Client: This site mixes oily and aromatic side chains with several acids, mostly on helices. How can a nanobody cover the greasy parts without stranding charges away from water?

Consultant: That is the problem posed by this target, a histidine kinase from Acidimicrobiales, or possibly one domain of it. All structures and outcomes here are computed, with no experiment behind them.

Client: The target sequence is: MSELHDEPRLADLRALIDAWLDDFADDNSLVAAVDRGTSDGTMLAEPRWYVRLRGEDKEFITVWLTLGQRTLRYETYVLPDPPEHRDEILEHLLRRNDTLVGAYFSVGDEDAVYLRGQIPDSAVTPDELDRVIGTLYTAVEADFRFLVRRAFASKFA

The starting nanobody is: QVQLVESGGGSVQAGGSLRLSCAASGRTLIGYAMAWFRQAPGKERENVAVISPISGRTYYAESVKGRFTISRDNAKNTVYLQMNSLKPEDTAVYYCAAAVGVPSDNFSVGTADYWGQGTQVTVSS

Modelled complex:
């Protein structure tokens, strides 16, 4: 019976995220682009949002949010499958995961490196959304230069 | 590693104004929740103002609401505290703090990742 009420709750969360995104992008020079859609482009697919942020070490940091039935999932692409020093890089990322709060490095599509995480739908608030974006931004900026220099070491020698 | 350095403290008469600055080095402050705390002699360090990591949402202690304004300038990697209508009760060492992974409405002494060394503010009657 409680599951029959998930749709009104998901609609409320969708509206909350929509409103937060509008406020977030308004007068914010850090934001390069925002957009909305679904995970596979159909009306039945999970709602998605993306926010493209201007980084410093990484030129653009694009965050995807996907609202599922039980969790809000988030991710940002970090770098392609490392062509050099891959084992050292993956070990570094595993050790970094032990120190991150609310995010983790992951190997995703085409063996690319992502930062990912999730929170329960019940935890979704404007402050949690801001924290999520901030967590991903700082983690990318903390590790990106090191990762690029190791993954493409021959280009920096 | 982030290093935080406060400045702008000093002595001022009641009713006056001061602007504190917190300059960060080592890394960008973008993505960090930033806060000002203060500690008067014999008192515990208390949160004064918080600004959120990305969107710039702000929160204030009731004792300073309407008088103090926190802001950030990401281009200068600096956070400010504009203090107006100062009272003798505002006399304290003011500290800048940064945290990642902490919601702005729950930023406490225990959740801060980095601290500045503090700047003294003295408000005389």
């Amino acid at each position: 019976m409680s599951e029959l009420h998930d749709e009104p709750r998901l609609a409320d969360l969708r509206a909350l995220i929509d409103a937060w995104l509008d406020d977030f992008a308004d007068d914010n020079s850090l934001v390069a682009a925002v957009d909305r859609g679904t995970s596979d482009g159909t009306m039945l697919a999970e709602p998605r949002w993306y926010v493209r942020l201007r980084g410093e070490d990484k030129e653009f940091i694009t965050v995807w949010l996907t609202l599922g039935q039980r969790t809000l999932r988030y991710e940002t692409y970090v770098l392609p499958d490392p062509p050099e020093h891959r084992d050292e890089i993956l070990e570094h990322l595993l050790r970094r995961n032990d120190t991150l709060v609310g995010a983790y490095f992951s190997v995703g599509d085409e063996d690319a490196v992502y930062l990912r995480g999730q929170i329960p739908d019940s935890a979704v608030t404007p402050d949690e959304l801001d924290r999520v974006i901030g967590t991903l931004y700082t983690a990318v900026e903390a590790d990106f230069r090191f990762l690029v220099r190791r993954a493409f070491a021959s280009k920096f020698a | 590693q982030v290093q935080l350095v406060e400045s702008g403290g000093g002595s001022v008469q009641a009713g006056g104004s001061l602007r504190l600055s917190c300059a960060a080095s080592g890394r960008t402050l973008i993505g960090y929740a930033m806060a000002w705390f203060r500690q008067a002699p014999g008192k515990e360090r208390e949160n004064v103002a918080v600004i959120s990591p990305i969107s710039g949402r702000t929160y204030y202690a009731e004792s300073v609401k309407g008088r103090f304004t926190i802001s950030r300038d990401n281009a200068k990697n600096t956070v400010y505290l504009q203090m107006n209508s100062l009272k003798p009760e505002d006399t304290a060492v003011y500290y800048c703090a940064a945290a990642v992974g902490v919601p702005s409405d729950n930023f406490s002494v225990g959740t801060a990742d980095y601290w500045g060394q503090g700047t003294q503010v003295t408000v005389s009657s």

Numbering runs sequentially along each chain, without an antibody scheme. What about isoleucine in place of Ser104 and aspartate in place of Asn106, in the binder's CDR3?

Consultant: Ser104 grazes the target's Asp127, while Asn106 has no lasting contact. Predicted affinity rises, and this variant becomes the template for further swaps. Ile104 rests against Asp127, Asp106 makes no stable contact, and the binder's Ile54 now reaches the target's Trp20. Closer packing may help, but neither swap can take the credit alone.

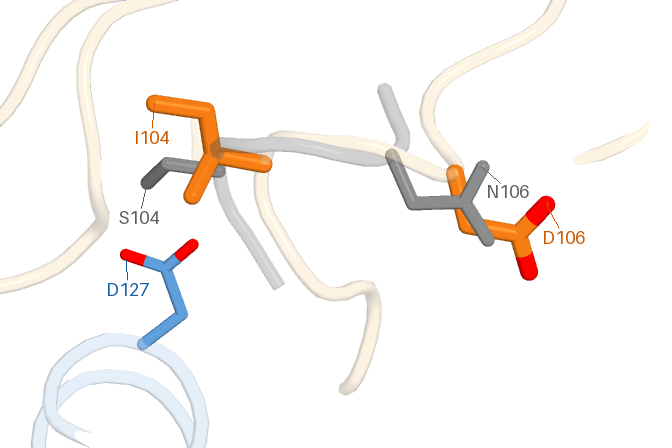
Isoleucine in place of Ser104 and aspartate in place of Asn106, with target Asp127; close-ups show old side chains gray, new ones orange and target residues blue. Here and below, any dashes link polar atoms that lie close in one sampled model; the description keeps to bonds found in a majority of the models.

Client: And histidine in place of Gly31, with serine in place of Gly101?

Consultant: Gly31 in CDR1 skims the target's Gly134, Thr135 and Thr138; Gly101 in CDR3 skims its Val101, Arg131 and Thr135. Predicted affinity falls sharply, and no reliable binding pose emerges. Either spot may lack room for a side chain.

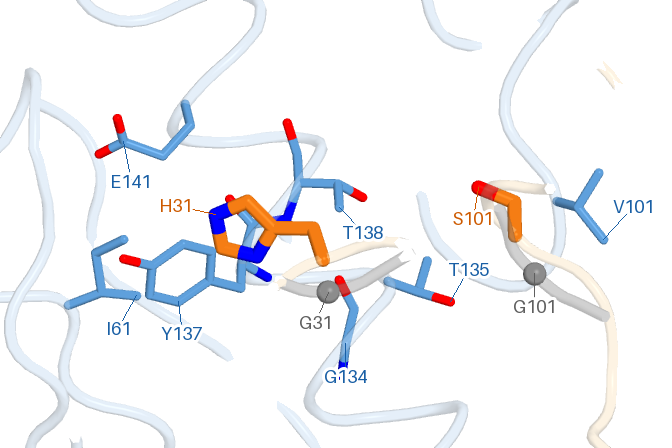
Histidine in place of Gly31 and serine in place of Gly101, overlaid on the template's pose near target Val101, Gly134 and Thr135.

Client: How about glutamine in place of Gly31 and tyrosine in place of Ser55?

Consultant: Gly31 lies by the target helix, and Ser55 in CDR2 hydrogen-bonds to the target's Asp130 through backbone and side chain. Predicted affinity is far lower, with no trustworthy pose. Crowding at either position, or disrupted bonding to Asp130, could be responsible.

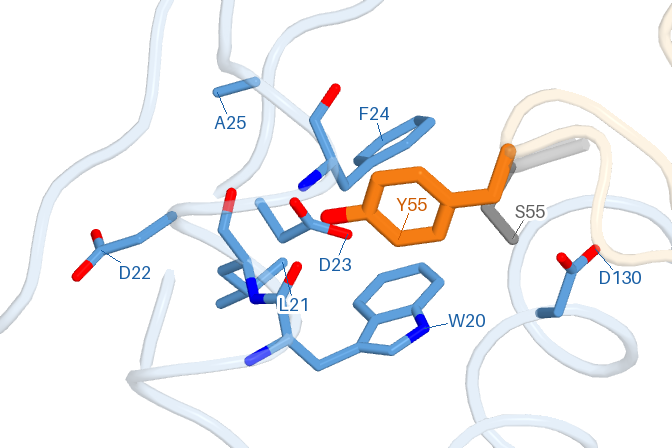
Tyrosine in place of Ser55, overlaid on the template's pose near target Phe24 and Asp130.

Client: What of serine in place of Thr28 and proline in place of Gly31?

Consultant: Thr28 leans on the target's Glu56, and Gly31 brushes the helix. The result is much lower predicted affinity and an uncertain pose. Proline restricts the backbone and might distort CDR1, though its effect isn't isolated.

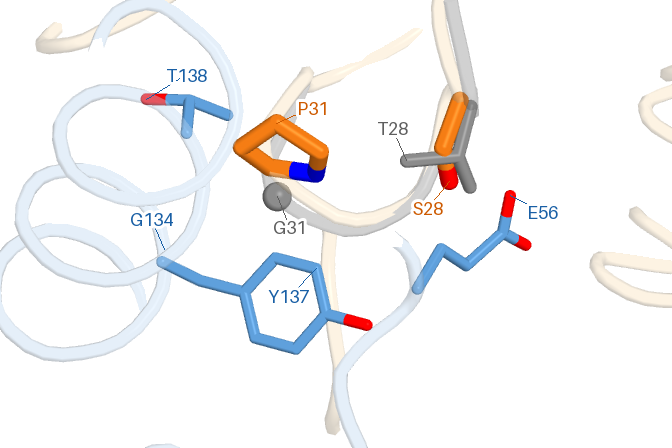
Serine in place of Thr28 and proline in place of Gly31, overlaid on the template's pose near target Glu56, Gly134 and Thr138.

Client: Aspartate in place of Gly31, with phenylalanine in place of Tyr32?

Consultant: Both old residues meet the target's Thr138, Tyr32 more firmly. Predicted affinity falls steeply, again without a dependable pose. These varied replacements for Gly31 suggest it needs glycine's size or flexibility, although each comes with another swap.

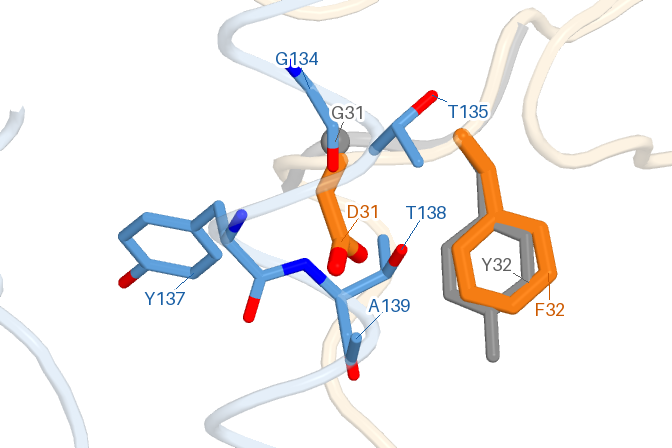
Aspartate in place of Gly31 and phenylalanine in place of Tyr32, overlaid on the template's pose near target Gly134, Thr135 and Thr138.

Client: What happens with tyrosine in place of both Pro53 and Gly101?

Consultant: Pro53 lightly touches the target's Asp130, Arg131 and Gly134, and Gly101 its Val101, Arg131 and Thr135. Predicted affinity is far lower. No convincing pose forms, perhaps because light contact here reflects a close fit with no space for rings.

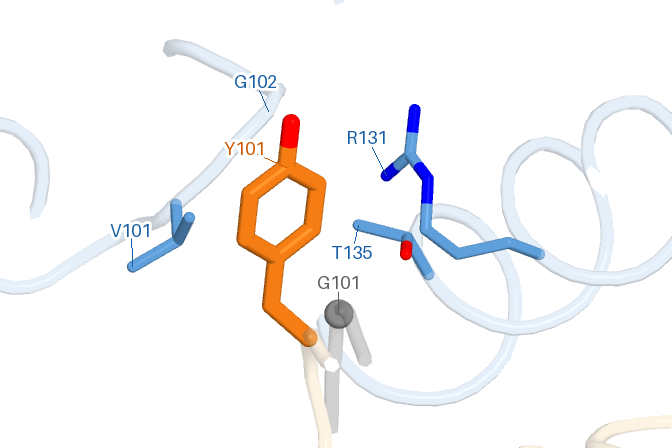
Tyrosine in place of Gly101, with target Val101, Arg131 and Thr135.

Client: And threonine in place of Ser108?

Consultant: This CDR3 serine has no persistent contact with the target. Predicted affinity is essentially unchanged, so the template stays. Threonine makes no lasting contact either, which probably explains why its extra methyl matters little.

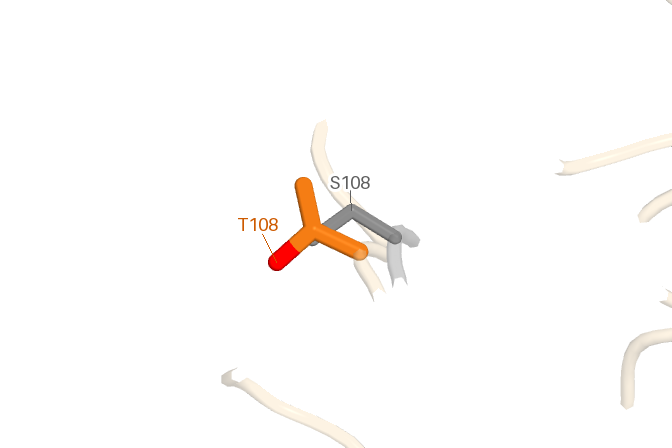
Threonine in place of Ser108, with no target residue close enough to draw.

Client: What about threonine in place of Pro103?

Consultant: Pro103 sits against the target's Arg131. Predicted affinity is higher, and this variant becomes the template. Thr103 keeps that contact and adds the target's Asp127 and Glu128. A small polar side chain plausibly suits this charged patch, and removing proline may let the loop settle closer.

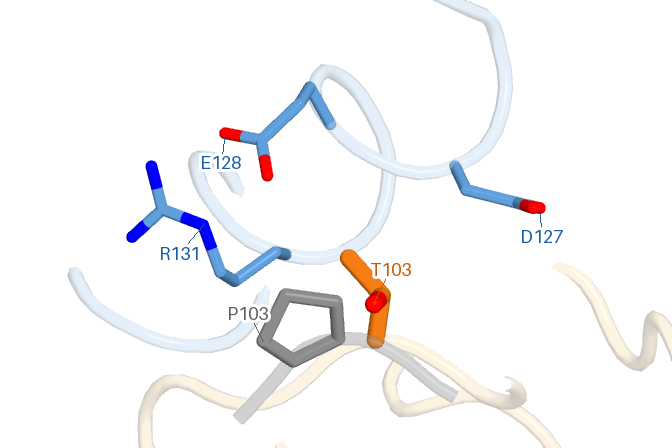
Threonine in place of Pro103, with target Asp127, Glu128 and Arg131.

Client: Aspartate in place of Val102?

Consultant: Val102 only grazes the target's Arg131. Predicted affinity falls. Asp102 grazes it too, without forming a salt bridge, so the contacts don't explain the loss. An unpaired acid may be unwelcome near an already acidic surface.

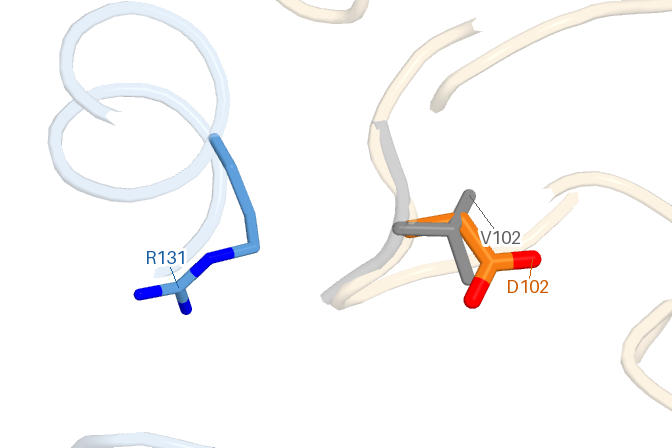
Aspartate in place of Val102, with target Arg131.

Client: How about glutamine in place of Thr28 and serine in place of Ile54?

Consultant: Thr28 meets the target's Glu56. Ile54 nestles among its Trp20, Phe24, Leu30 and Ile133, and also touches Asp130, hydrogen-bonding to it through the backbone. Predicted affinity is much lower. Gln28 scarcely reaches Glu56, while Ser54 gains polar bonds but loses Trp20 and Leu30. The binder's Ser55 also loses its backbone bond to Asp130. Serine probably underfills this oily pocket, though both swaps may contribute.

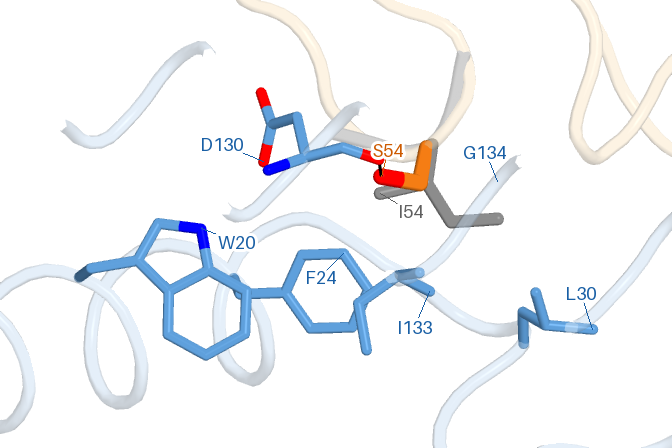
Serine in place of Ile54, with target Trp20, Phe24, Leu30, Asp130 and Ile133.

Client: And proline in place of Ile54, with leucine in place of Ile104?

Consultant: Ile54 occupies that pocket, and Ile104 lies against the target's Asp127. There is a large fall in predicted affinity. Leu104 keeps its contact, but Pro54 loses the target's Trp20 and Asp130, and the binder's Arg57 loses its salt bridge to Asp127. Proline has no backbone NH to donate, making it the likelier cause.

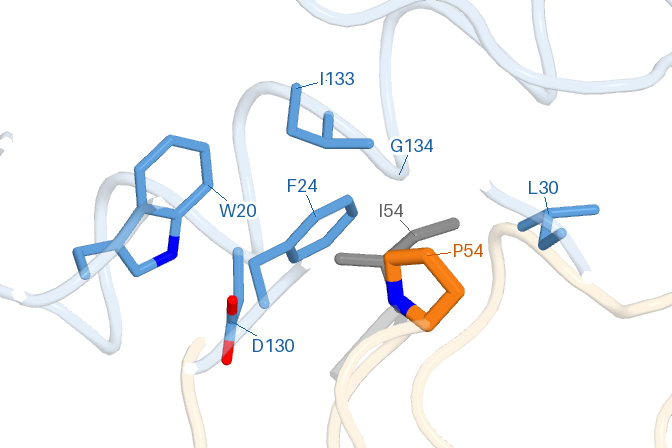
Proline in place of Ile54, with target Trp20, Phe24, Leu30, Asp130 and Ile133.

Client: What of leucine in place of Ser52?

Consultant: Ser52 hydrogen-bonds to the target's Asp130. Predicted affinity is lower. Leu52 presses against Asp127 and Asp130 but cannot make that bond, and the binder's Ile54 slips from the target's Trp20 and Leu30. The serine hydroxyl may both satisfy the acid and position the loop.

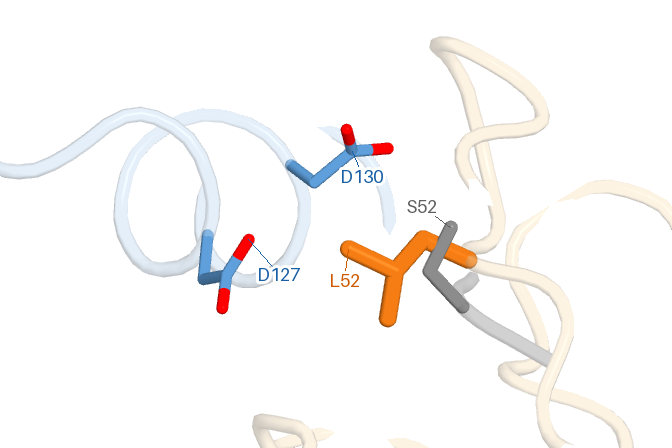
Leucine in place of Ser52, with target Asp127 and Asp130.

Client: Phenylalanine in place of Ile54, with asparagine in place of Asp106?

Consultant: Ile54 holds the pocket and bonds to the target's Asp130; Asp106 has no stable partner. Predicted affinity falls a long way. Asn106 remains unengaged. Phe54 reaches the target's Gly134 and Tyr137 but loses Trp20, and hydrogen bonds from binder positions 52, 54 and 55 to Asp130 disappear. The ring may displace the loop, though this pair cannot establish that.

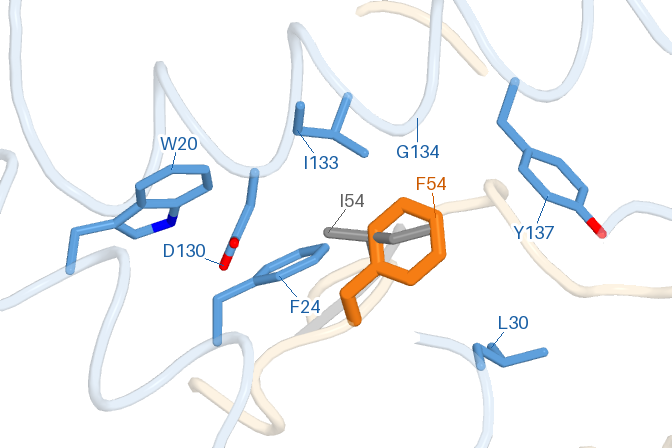
Phenylalanine in place of Ile54, with target Trp20, Phe24, Asp130, Gly134 and Tyr137.

Client: How about phenylalanine in place of Ser52 and asparagine in place of Gly56?

Consultant: Ser52 bonds to the target's Asp130, which Gly56 just brushes. Predicted affinity falls. Phe52 lies against the target's Asp127 and Asp130, Asn56 grazes its Asp23, and the binder's Ile54 loses its bond to Asp130. As with leucine, extra packing seems a poor trade for the hydroxyl, though Asn56 may share the blame.

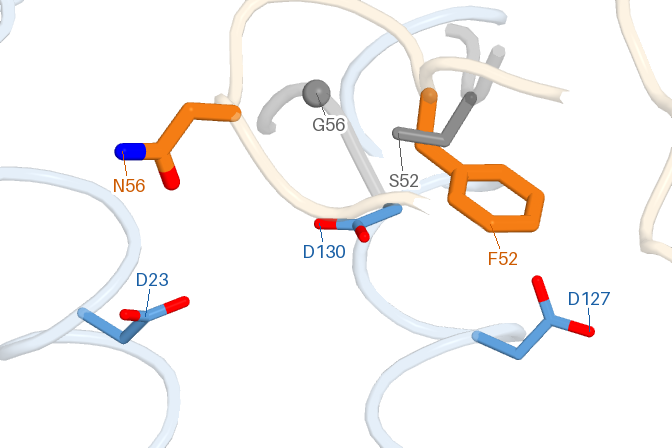
Phenylalanine in place of Ser52 and asparagine in place of Gly56, with target Asp23, Asp127 and Asp130.

Client: And proline in place of Ile54 by itself?

Consultant: Ile54 supplies both pocket packing and a backbone bond to the target's Asp130. Predicted affinity is far lower. Pro54 retains only the target's Phe24 and Leu30, and the backbone bonds from positions 54 and 55 vanish. The binder's Arg57 gains a salt bridge to Asp130, apparently without compensating. Proline alone is enough for a large predicted loss.

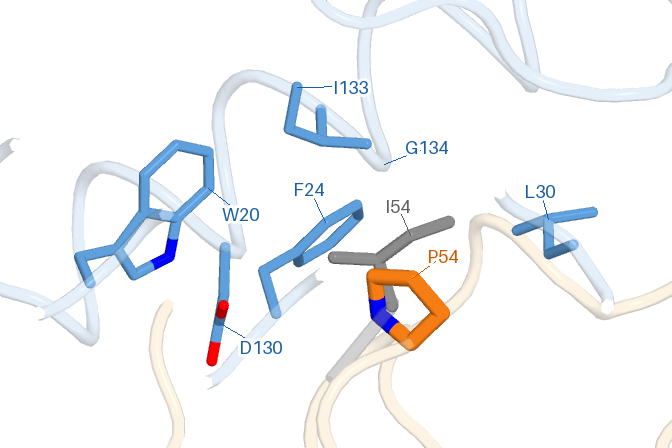
Proline in place of Ile54, with target Trp20, Phe24, Leu30, Asp130 and Ile133.

Client: What about arginine in place of Ile54 and lysine in place of Ile104?

Consultant: The isoleucines contact the target's pocket and Asp127, respectively. Predicted affinity falls heavily, leaving no credible pose. Despite the nearby acids, burying arginine among oily residues is probably costly; lysine's share is unclear.

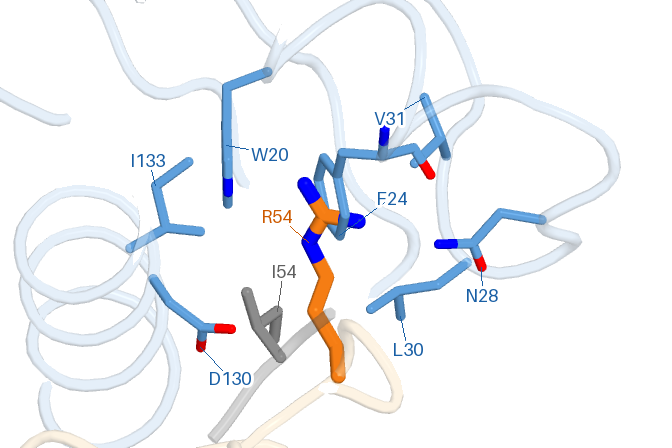
Arginine in place of Ile54, overlaid on the template's pose near target Trp20, Phe24, Leu30 and Asp130.

Client: And phenylalanine in place of Ile30?

Consultant: The binder's Ile30 rests on the target's Leu30 and Tyr137. Predicted affinity is lower. Phe30 keeps both and adds the target's Leu53, but the binder's Ile54 loses Trp20, Leu30 and its bond to Asp130. Added bulk in CDR1 seems to unseat CDR2.

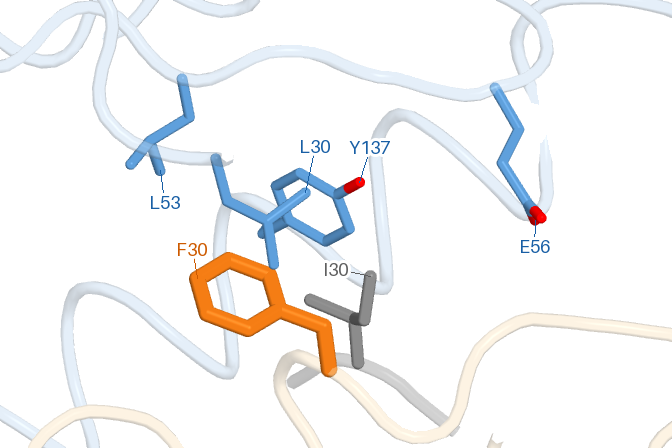
Phenylalanine in place of Ile30, with target Leu30, Leu53 and Tyr137.

Client: Which design comes out best?

Consultant: The template carrying Thr103, Ile104 and Asp106. Its predicted affinity is far higher than the starting design's, and its interface is modelled with confidence.

Its sequence is: QVQLVESGGGSVQAGGSLRLSCAASGRTLIGYAMAWFRQAPGKERENVAVISPISGRTYYAESVKGRFTISRDNAKNTVYLQMNSLKPEDTAVYYCAAAVGVTIDDFSVGTADYWGQGTQVTVSS

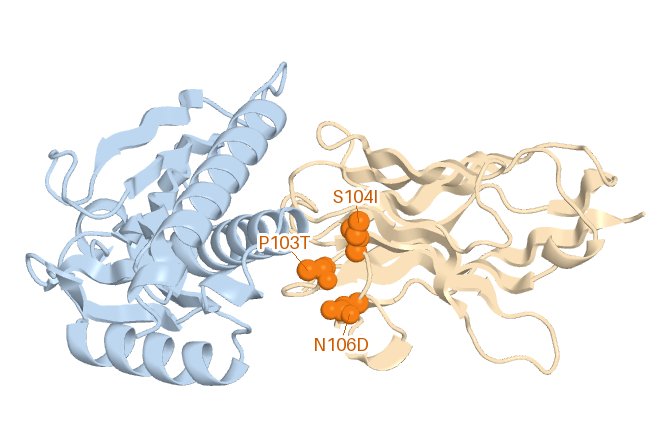
The final complex, with the target pale blue, the binder pale orange and side chains that differ from the start as orange spheres.

Client: So what does this target want from a binder?

Consultant: The predictions favor a CDR2 that serves the oily pocket and the neighboring acid together. Isoleucine at binder position 54 fits among the target's Trp20, Phe24, Leu30 and Ile133, while its backbone and the serines at 52 and 55 hydrogen-bond to Asp130. In CDR1, they favor isoleucine over phenylalanine at 30. In CDR3, they favor threonine at 103 against the target's charged patch and valine over aspartate at 102. Isoleucine at 104 is supported only together with aspartate at 106.

They argue against proline at 54 and greasy bulk at 52. On evidence from paired swaps, they also discourage polar, charged or aromatic residues at 54, and replacing the glycines at 31 and 101. Extra contacts appear to be a poor bargain whenever they cost hydrogen bonds to the target's Asp130.